Side-chain swaps in a minibinder against RspR

The target was the bacterial HTH-type transcriptional repressor RspR.

Target sequence: MRGSRSTNPGQRRVLSDGIYDQLKAEIITGALKPGHYFSETELARRFHVSRTPIREACALLEREGLLQSLPYKGYLVPPITFEDLQKLYQVQLIVESACAELAARAVDPEHLAMLEQLCQTSYTFEDRKSYFAFIRANFRFHTLIAEATGNDLLLEIVLDVENKLQRFFYQTIGLGAYGPLLVEEHTAIVHALREGDPHRARRAMERHIQNTKERTSKLFLK

Starting binder sequence: MVILIIESAAEEMDDEAKDILTFIANYIADQLRMRGYEVKKRPSKDENGKLIYILEVREKESR

Here is the predicted structure of the unmutated complex.
Amino acid sequence: MRGSRSTNPGQRRVLSDGIYDQLKAEIITGALKPGHYFSETELARRFHVSRTPIREACALLEREGLLQSLPYKGYLVPPITFEDLQKLYQVQLIVESACAELAARAVDPEHLAMLEQLCQTSYTFEDRKSYFAFIRANFRFHTLIAEATGNDLLLEIVLDVENKLQRFFYQTIGLGAYGPLLVEEHTAIVHALREGDPHRARRAMERHIQNTKERTSKLFLK
Amino acid sequence: MVILIIESAAEEMDDEAKDILTFIANYIADQLRMRGYEVKKRPSKDENGKLIYILEVREKESR
Repeated sequence: MRGSRSTNPGQRRVLSDGIYDQLKAEIITGALKPGHYFSETELARRFHVSRTPIREACALLEREGLLQSLPYKGYLVPPITFEDLQKLYQVQLIVESACAELAARAVDPEHLAMLEQLCQTSYTFEDRKSYFAFIRANFRFHTLIAEATGNDLLLEIVLDVENKLQRFFYQTIGLGAYGPLLVEEHTAIVHALREGDPHRARRAMERHIQNTKERTSKLFLK
Repeated sequence: MVILIIESAAEEMDDEAKDILTFIANYIADQLRMRGYEVKKRPSKDENGKLIYILEVREKESR
């Protein structure tokens, strides 16, 4: 990333935020692969900035678990194991199924309208562009349900889990020809939310997460 | 207004590298909009003909 020029604090903030966002996107997509190592000096050179905005961006990424700091101002993109993926799905199942239940009790027409649009996003098998668009819509779908609970702490947990799951999805090309099934599963959740049925919303989310776990687990089995 | 130029580190722009760069540019634009900036994103090319994205970023005016 290169900025034009920074002449005021607002412009410097845009550049700093951009550095953080770009590094995060590169980690999530695997452009910076798990196990990759770099230094503050390398990043400062790459982005044509001082070390301060780099250090700030890396500190935020470390807090989110997307980087590990090492001695002498180095950083590592942490690996994600199959065991870690199974732990992530377990947390997702517990927390997000409860979020669906809670959201159904307090359905907000604005949130519901947004979820109805998001649940229609599918992808074409072996079409990377449509798959990446789906993963983005899927992230918004899950986090919006957590937001609809009105509990910021639940939202924080779901954001953390979903961000870590994105690394797996973006780096493992495709889930197979599951686009239509994923639309059906998301639609079942939205239908339960629309009817204000907490038990059905919880069950639909559980089924969706269990199915997704099974599909992605097949991608890692030899 | 700030102009951000989003570039790929890849030397060759195959379809995978283009899709990743497109996602990165979209992701950055979305995050900046969530922070309250007005963002216009467009594709362009560098001096070697490689795909880049240009983000025109404005602070939202008060009132």

Every structure and binding outcome described here was predicted by computation, and none was measured.

Variant 1. The predicted outcome of A9L was a large gain in binding to the target. The alanine, in a binder loop, had made no consistent contact, whereas leucine lay against target E26, A31, L32 and R46. Binder F23 also picked up a contact with target Y131. The longer side chain probably reached a patch that alanine could not, where nonpolar residues and the carbon stems of charged ones offered surface to bury. A9L was carried forward in the working design.

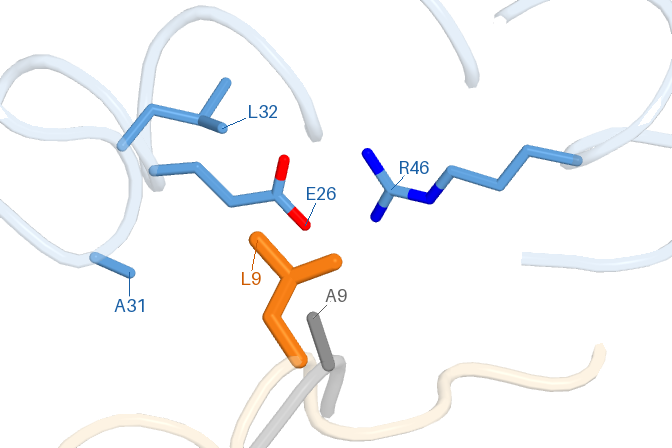
A9L beside target E26, A31, L32 and R46, with the old side chain in gray, the new one in orange and target residues in blue. Each close-up shows one of several predicted models, with close polar atoms joined by dashes; some don't hold up in repeat predictions, and the text doesn't count them.

Variant 2. With I5W in place, the binder was predicted to underperform the working design by a wide margin. Position 5, in the binder's first strand, kept its main-chain hydrogen bond to the backbone of target R2, and the tryptophan added packing against that residue. Elsewhere, binder F23 lost touch with target Y131. The bulky ring may have shifted the binder's seating, although these small contact changes did not explain so large a loss. I5 was retained.

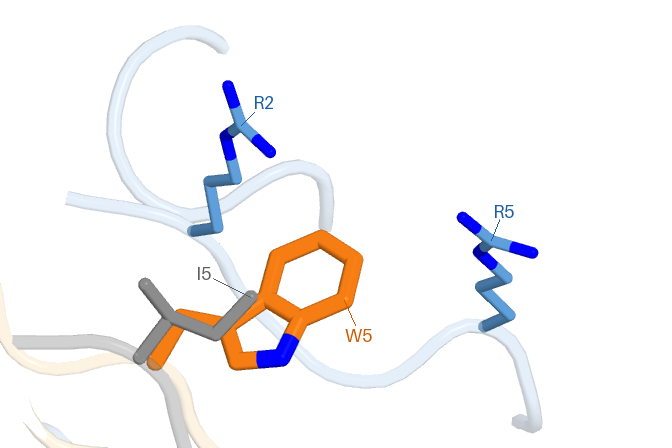
I5W with target R2 and R5.

Variant 3. The modelled interface after Q31G was plausibly more stable. The glutamine, in the binder's helix, had rested against target D21, which glycine hardly reached. Binder Y27 gained a hydrogen bond to target Q166 and binder I28 met target M1, while binder Y37 lost a hydrogen bond to target D17. Glycine usually costs a helix some stability, so the benefit may have come from giving neighbouring residues room to settle against the target. Q31G joined A9L in the working design.

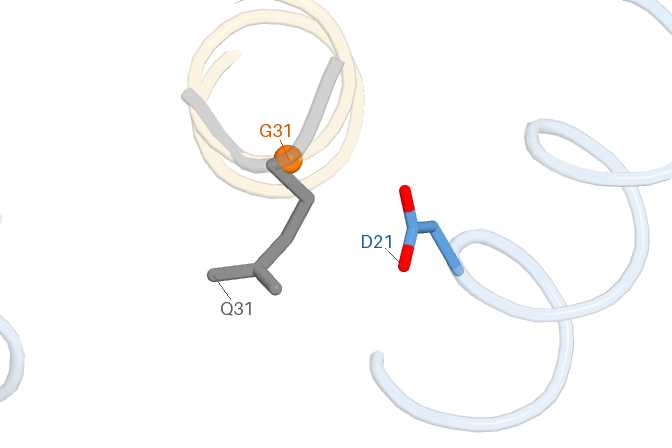
Q31G with target D21.

Variant 4. The I3H form of the binder was predicted to grip the target about as tightly as the working design. Histidine at this first-strand position preserved the hydrogen bond between its own backbone and that of target S4, though a further hydrogen bond to S4 disappeared. Binder L4 gained a contact with target L15. Since the isoleucine had engaged the target through its main chain, the identity of the side chain probably mattered little. The swap was not kept.

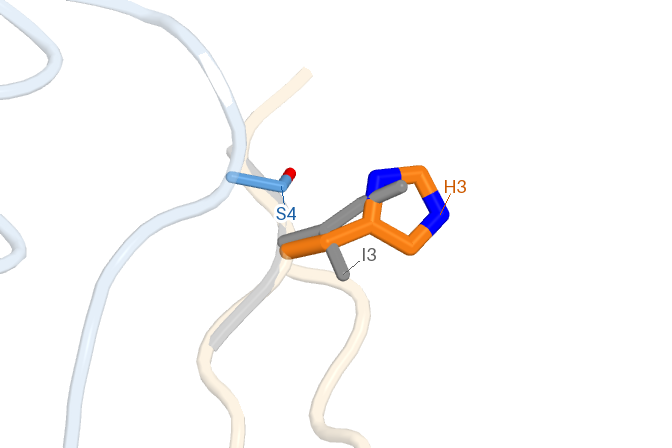
I3H with target S4.

Variant 5. With Y37R, the computed affinity of the binder for the target fell sharply. The tyrosine, in the loop after the binder's helix, had packed against target V14. Arginine still touched V14 but brought a positive charge close to target R13. Repulsion between the arginines, perhaps compounded by the loss of an aromatic face over the valine, was the likely cause. The working design kept Y37.

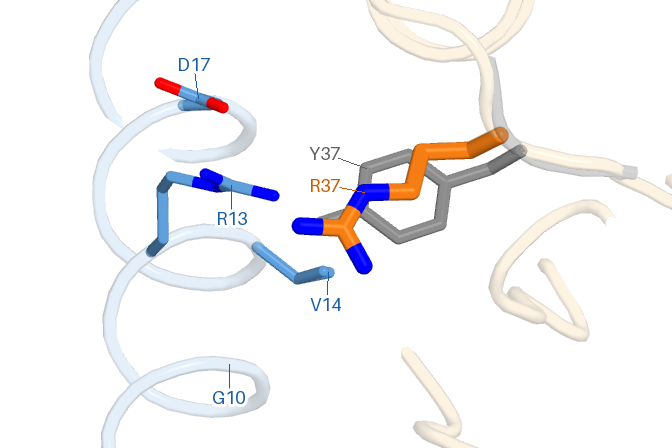
Y37R with target G10, R13, V14 and D17.

Variant 6. I3L produced no real change in predicted binding. The leucine only grazed target G3 and S4, and the backbone hydrogen bonding that isoleucine had made with S4 was gone. Together with I3H, this suggested that neither this side chain nor its stretch of backbone pairing contributed much to the interface. I3 stayed in place.

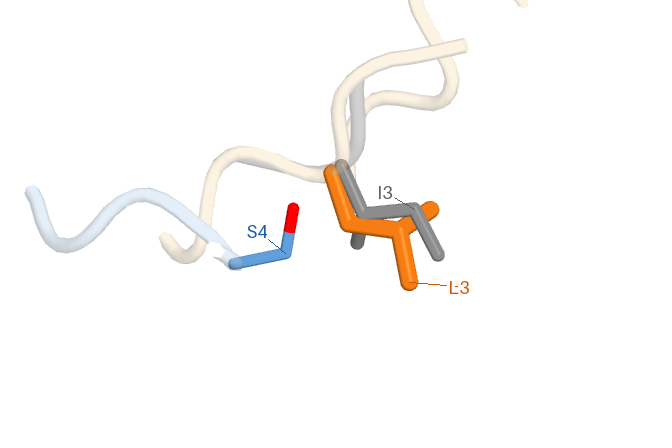
I3L with target S4.

Variant 7. With F23L in place, the binder fell far short of the working design in predicted binding. The phenylalanine had projected from the binder's helix into a cluster formed by target T29, Y131, F132 and Y170. The leucine variant could not be placed reliably on the target, so its contacts could not be read. Leucine is also hydrophobic, which suggested that this largely aromatic site needed the size or flat shape of a ring as well. The swap was discarded.

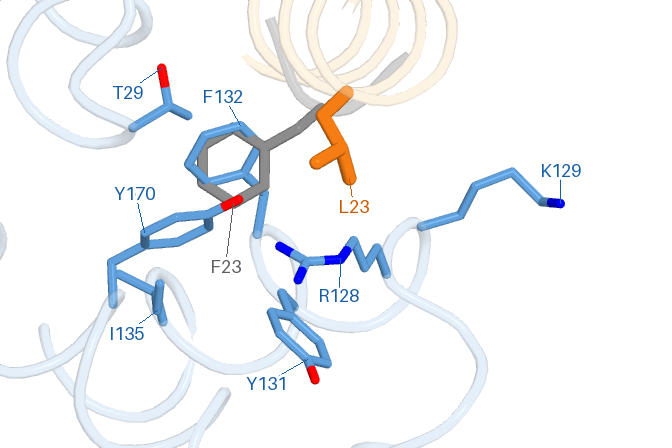
F23L with target T29, R128, K129, Y131, F132, I135 and Y170.

Variant 8. After D19Y, the modelled interface was plausibly much less stable. The aspartate, in the binder's helix, had lain against target R128. Tyrosine kept that contact and added a hydrogen bond to the R128 backbone, while binder I28 parted from target M1. A small acidic residue may have suited the positive surroundings of target R128 and K129 better than a large neutral ring, even though the aspartate had shown no salt bridge. D19 was retained.

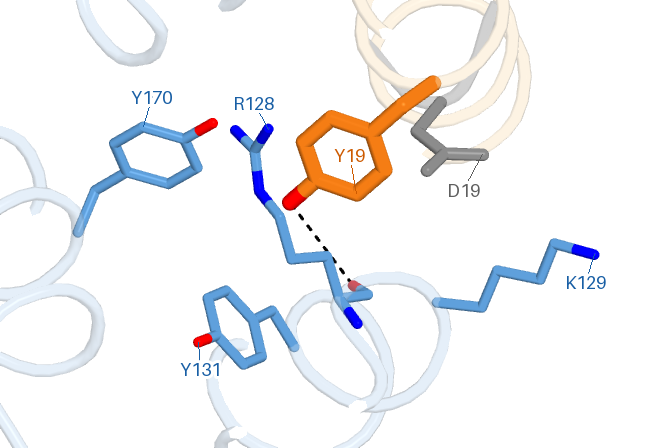
D19Y with target R128, K129, Y131 and Y170.

Variant 9. The L9E form was expected to hold the target about as tightly as the working design. Glutamate gave up the leucine's contacts with target E26, A31 and L32, but stayed against target R46 and formed a salt bridge with it. The charge pair apparently made up for the lost packing, so this loop position had more than one way to engage a patch that alanine had left unused. With no clear advantage for glutamate, L9 remained.

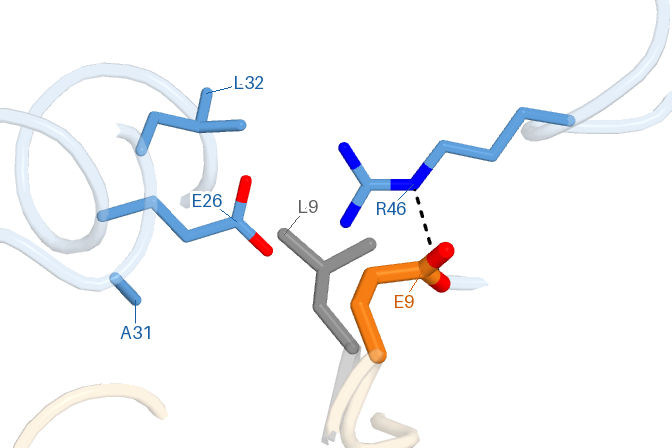
L9E with target E26, A31, L32 and R46.

Variant 10. With N26D, the predicted affinity stayed about where it was. Asparagine and aspartate at this position of the binder's helix both leaned on target F132. They are nearly identical in size and shape, and the added negative charge appeared neither to find a partner nor to carry a cost. The working design kept N26.

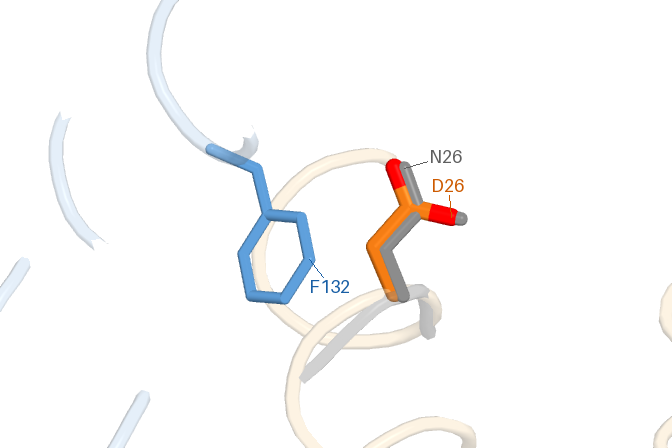
N26D with target F132.

Variant 11. The computed outcome of Y27E was a large loss of binding. From the binder's helix, the tyrosine had spread across target D21, K24, A25, I28 and F132 and formed a hydrogen bond to target Q166. Glutamate replaced all of this with a salt bridge to target R136. Binder N26 and D30 also came away from target F132, and binder I28 from target M1. Unlike at position 9, a charge pair did not compensate, probably because the ring had filled a broad, central space and steadied its neighbours. Y27 was retained.

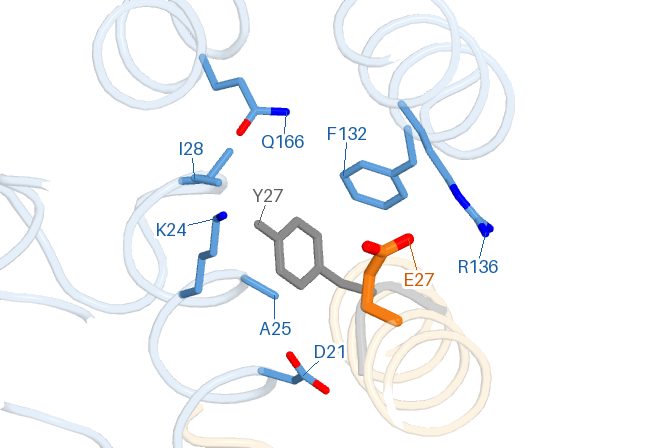
Y27E with target D21, K24, A25, I28, F132, R136 and Q166.

Variant 12. With I5Q in place, the binder roughly matched the working design in predicted binding. Glutamine made no lasting contact with the target, and the backbone pairing was lost both between binder position 5 and target R2 and between binder I3 and target S4. The pairing of this strand with the target's N-terminus therefore seemed dispensable. That made the earlier cost of I5W more likely a matter of added bulk than of losing isoleucine. I5Q was not adopted.

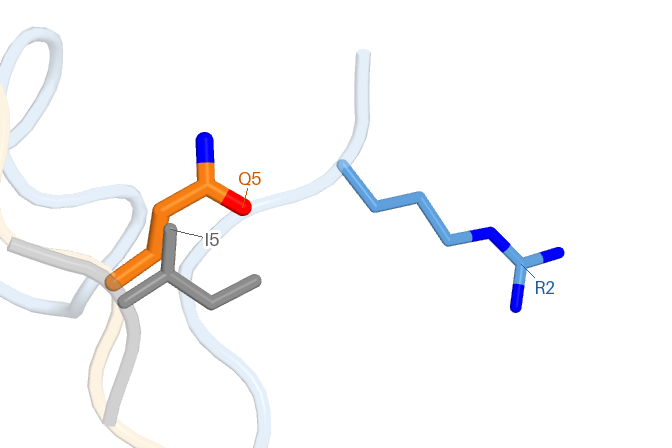
I5Q with target R2.

Variant 13. The predicted interface after N26T was plausibly less stable. Threonine still touched target F132, as asparagine had, but the contact between binder I28 and target M1 lapsed. The contacts gave no clear reason for the decline. Because aspartate had been tolerated here, one possibility was that threonine, which branches close to the backbone, fitted the helix or the nearby ring less well. N26 again stayed.

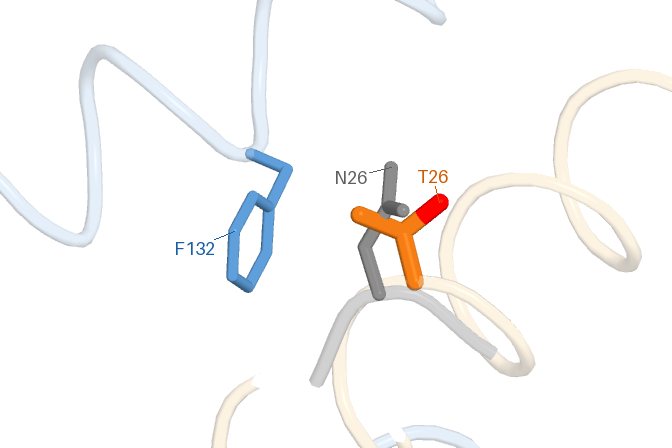
N26T with target F132.

Variant 14. The F23S form was predicted to grip the target far less tightly. Serine touched target F132 and made a hydrogen bond to the backbone of target R128, but no longer reached target T29, Y131 or Y170. Contacts shifted along the helix: binder T22 met target K129, binder N26 left target F132, and binder Y27 exchanged target K24 and I28 for target R136. Taken with F23L, this pointed to the phenylalanine ring as an anchor that held the helix in position. The swap was discarded.

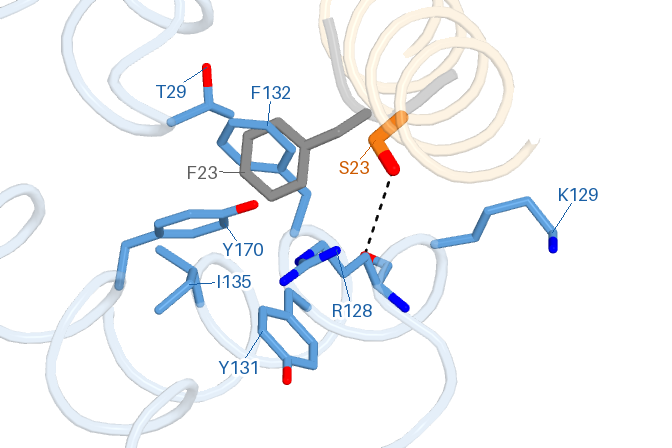
F23S with target T29, R128, K129, Y131, F132, I135 and Y170.

Variant 15. With V2Q, the modelled affinity for the target fell. The valine, at the start of the binder's first strand, had sat against target Q11 and V14. Glutamine kept those contacts and added a hydrogen bond to the Q11 backbone. That bond may not have repaid the cost of drawing a flexible, polar side chain out of water and placing it beside the nonpolar V14. The working design kept V2.

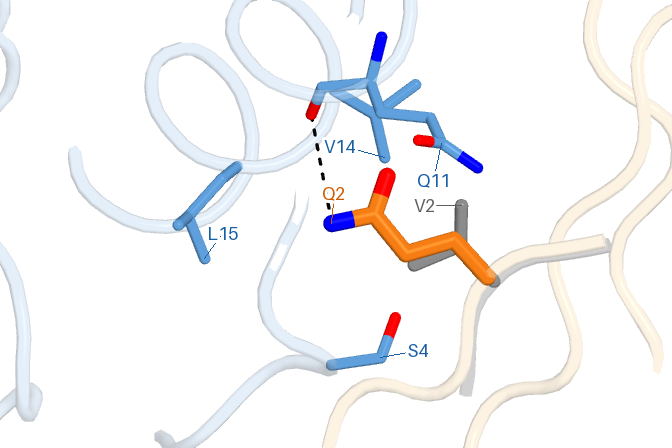
V2Q with target S4, Q11, V14 and L15.

Variant 16. The predicted outcome of I28T was a gain in binding. The isoleucine, in the binder's helix, had contacted target M1, D21 and Q22, and threonine kept only D21 and Q22. The first strand let go of the target's N-terminus, as binder I3, L4 and I5 lost their respective contacts with target S4, M1 and R2. In exchange, binder V2 met target L15, binder I6 met target Q22, and binder L32 met target D17. The smaller, more polar threonine may have suited its polar partners and let the binder sit closer to the target helix. I28T was kept.

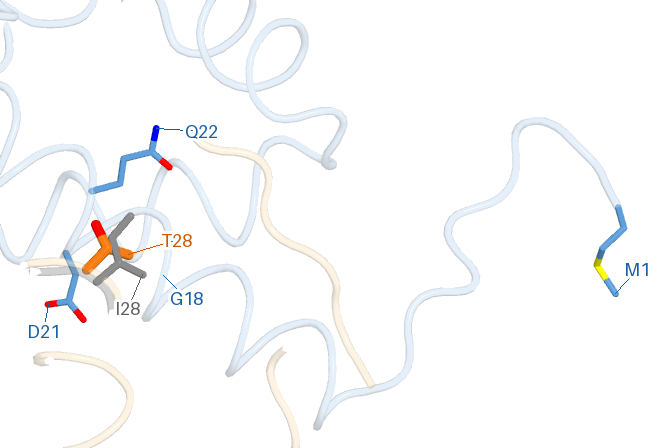
I28T with target M1, G18, D21 and Q22.

The best design overall was A9L/I28T/Q31G. It was predicted to bind far better than the starting binder, and its interface was modelled with confidence.

Final binder sequence: MVILIIESLAEEMDDEAKDILTFIANYTADGLRMRGYEVKKRPSKDENGKLIYILEVREKESR

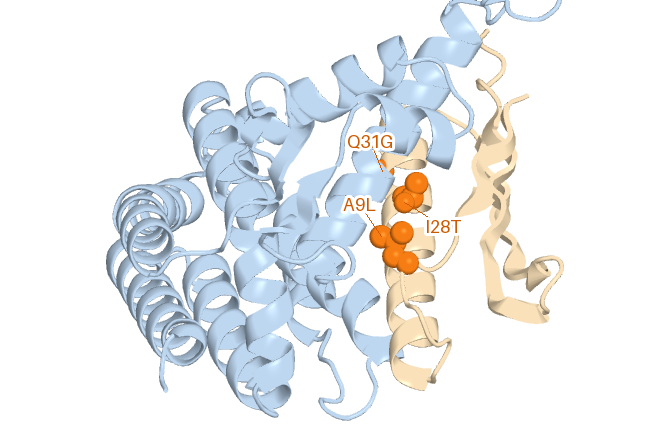
The whole final complex, with the target in pale blue, the binder in pale orange and the A9L/I28T/Q31G changes as orange spheres.

Against RspR, the predictions favored a binder helix anchored by aromatic side chains. In the final model, binder F23 sat among target T29, Y131, F132, I135 and Y170, while binder Y27 lay across target K24, A25, I28 and F132 and formed a hydrogen bond to target Q166. Salt bridges flanked this core, joining binder E16 to target R128, binder D30 to target R136, and binder R35 to target D17 and D21, although no swap tested them directly. Binder position 9 did best with a side chain long enough to reach the patch around target R46, whether leucine for packing or glutamate for a charge pair. Small residues were favored at binder positions 28 and 31, facing target D21, and binder V2 and Y37 were preferred around target V14.

The predictions disfavored removing the ring at binder position 23 or 27, placing a bulky aromatic residue at 5 or 19, putting a positive charge at 37 near target R13, and using glutamine at 2 or threonine at 26. Backbone pairing with the target's N-terminus appeared optional, and a new hydrogen bond was not enough to justify replacing a side chain that already suited its site.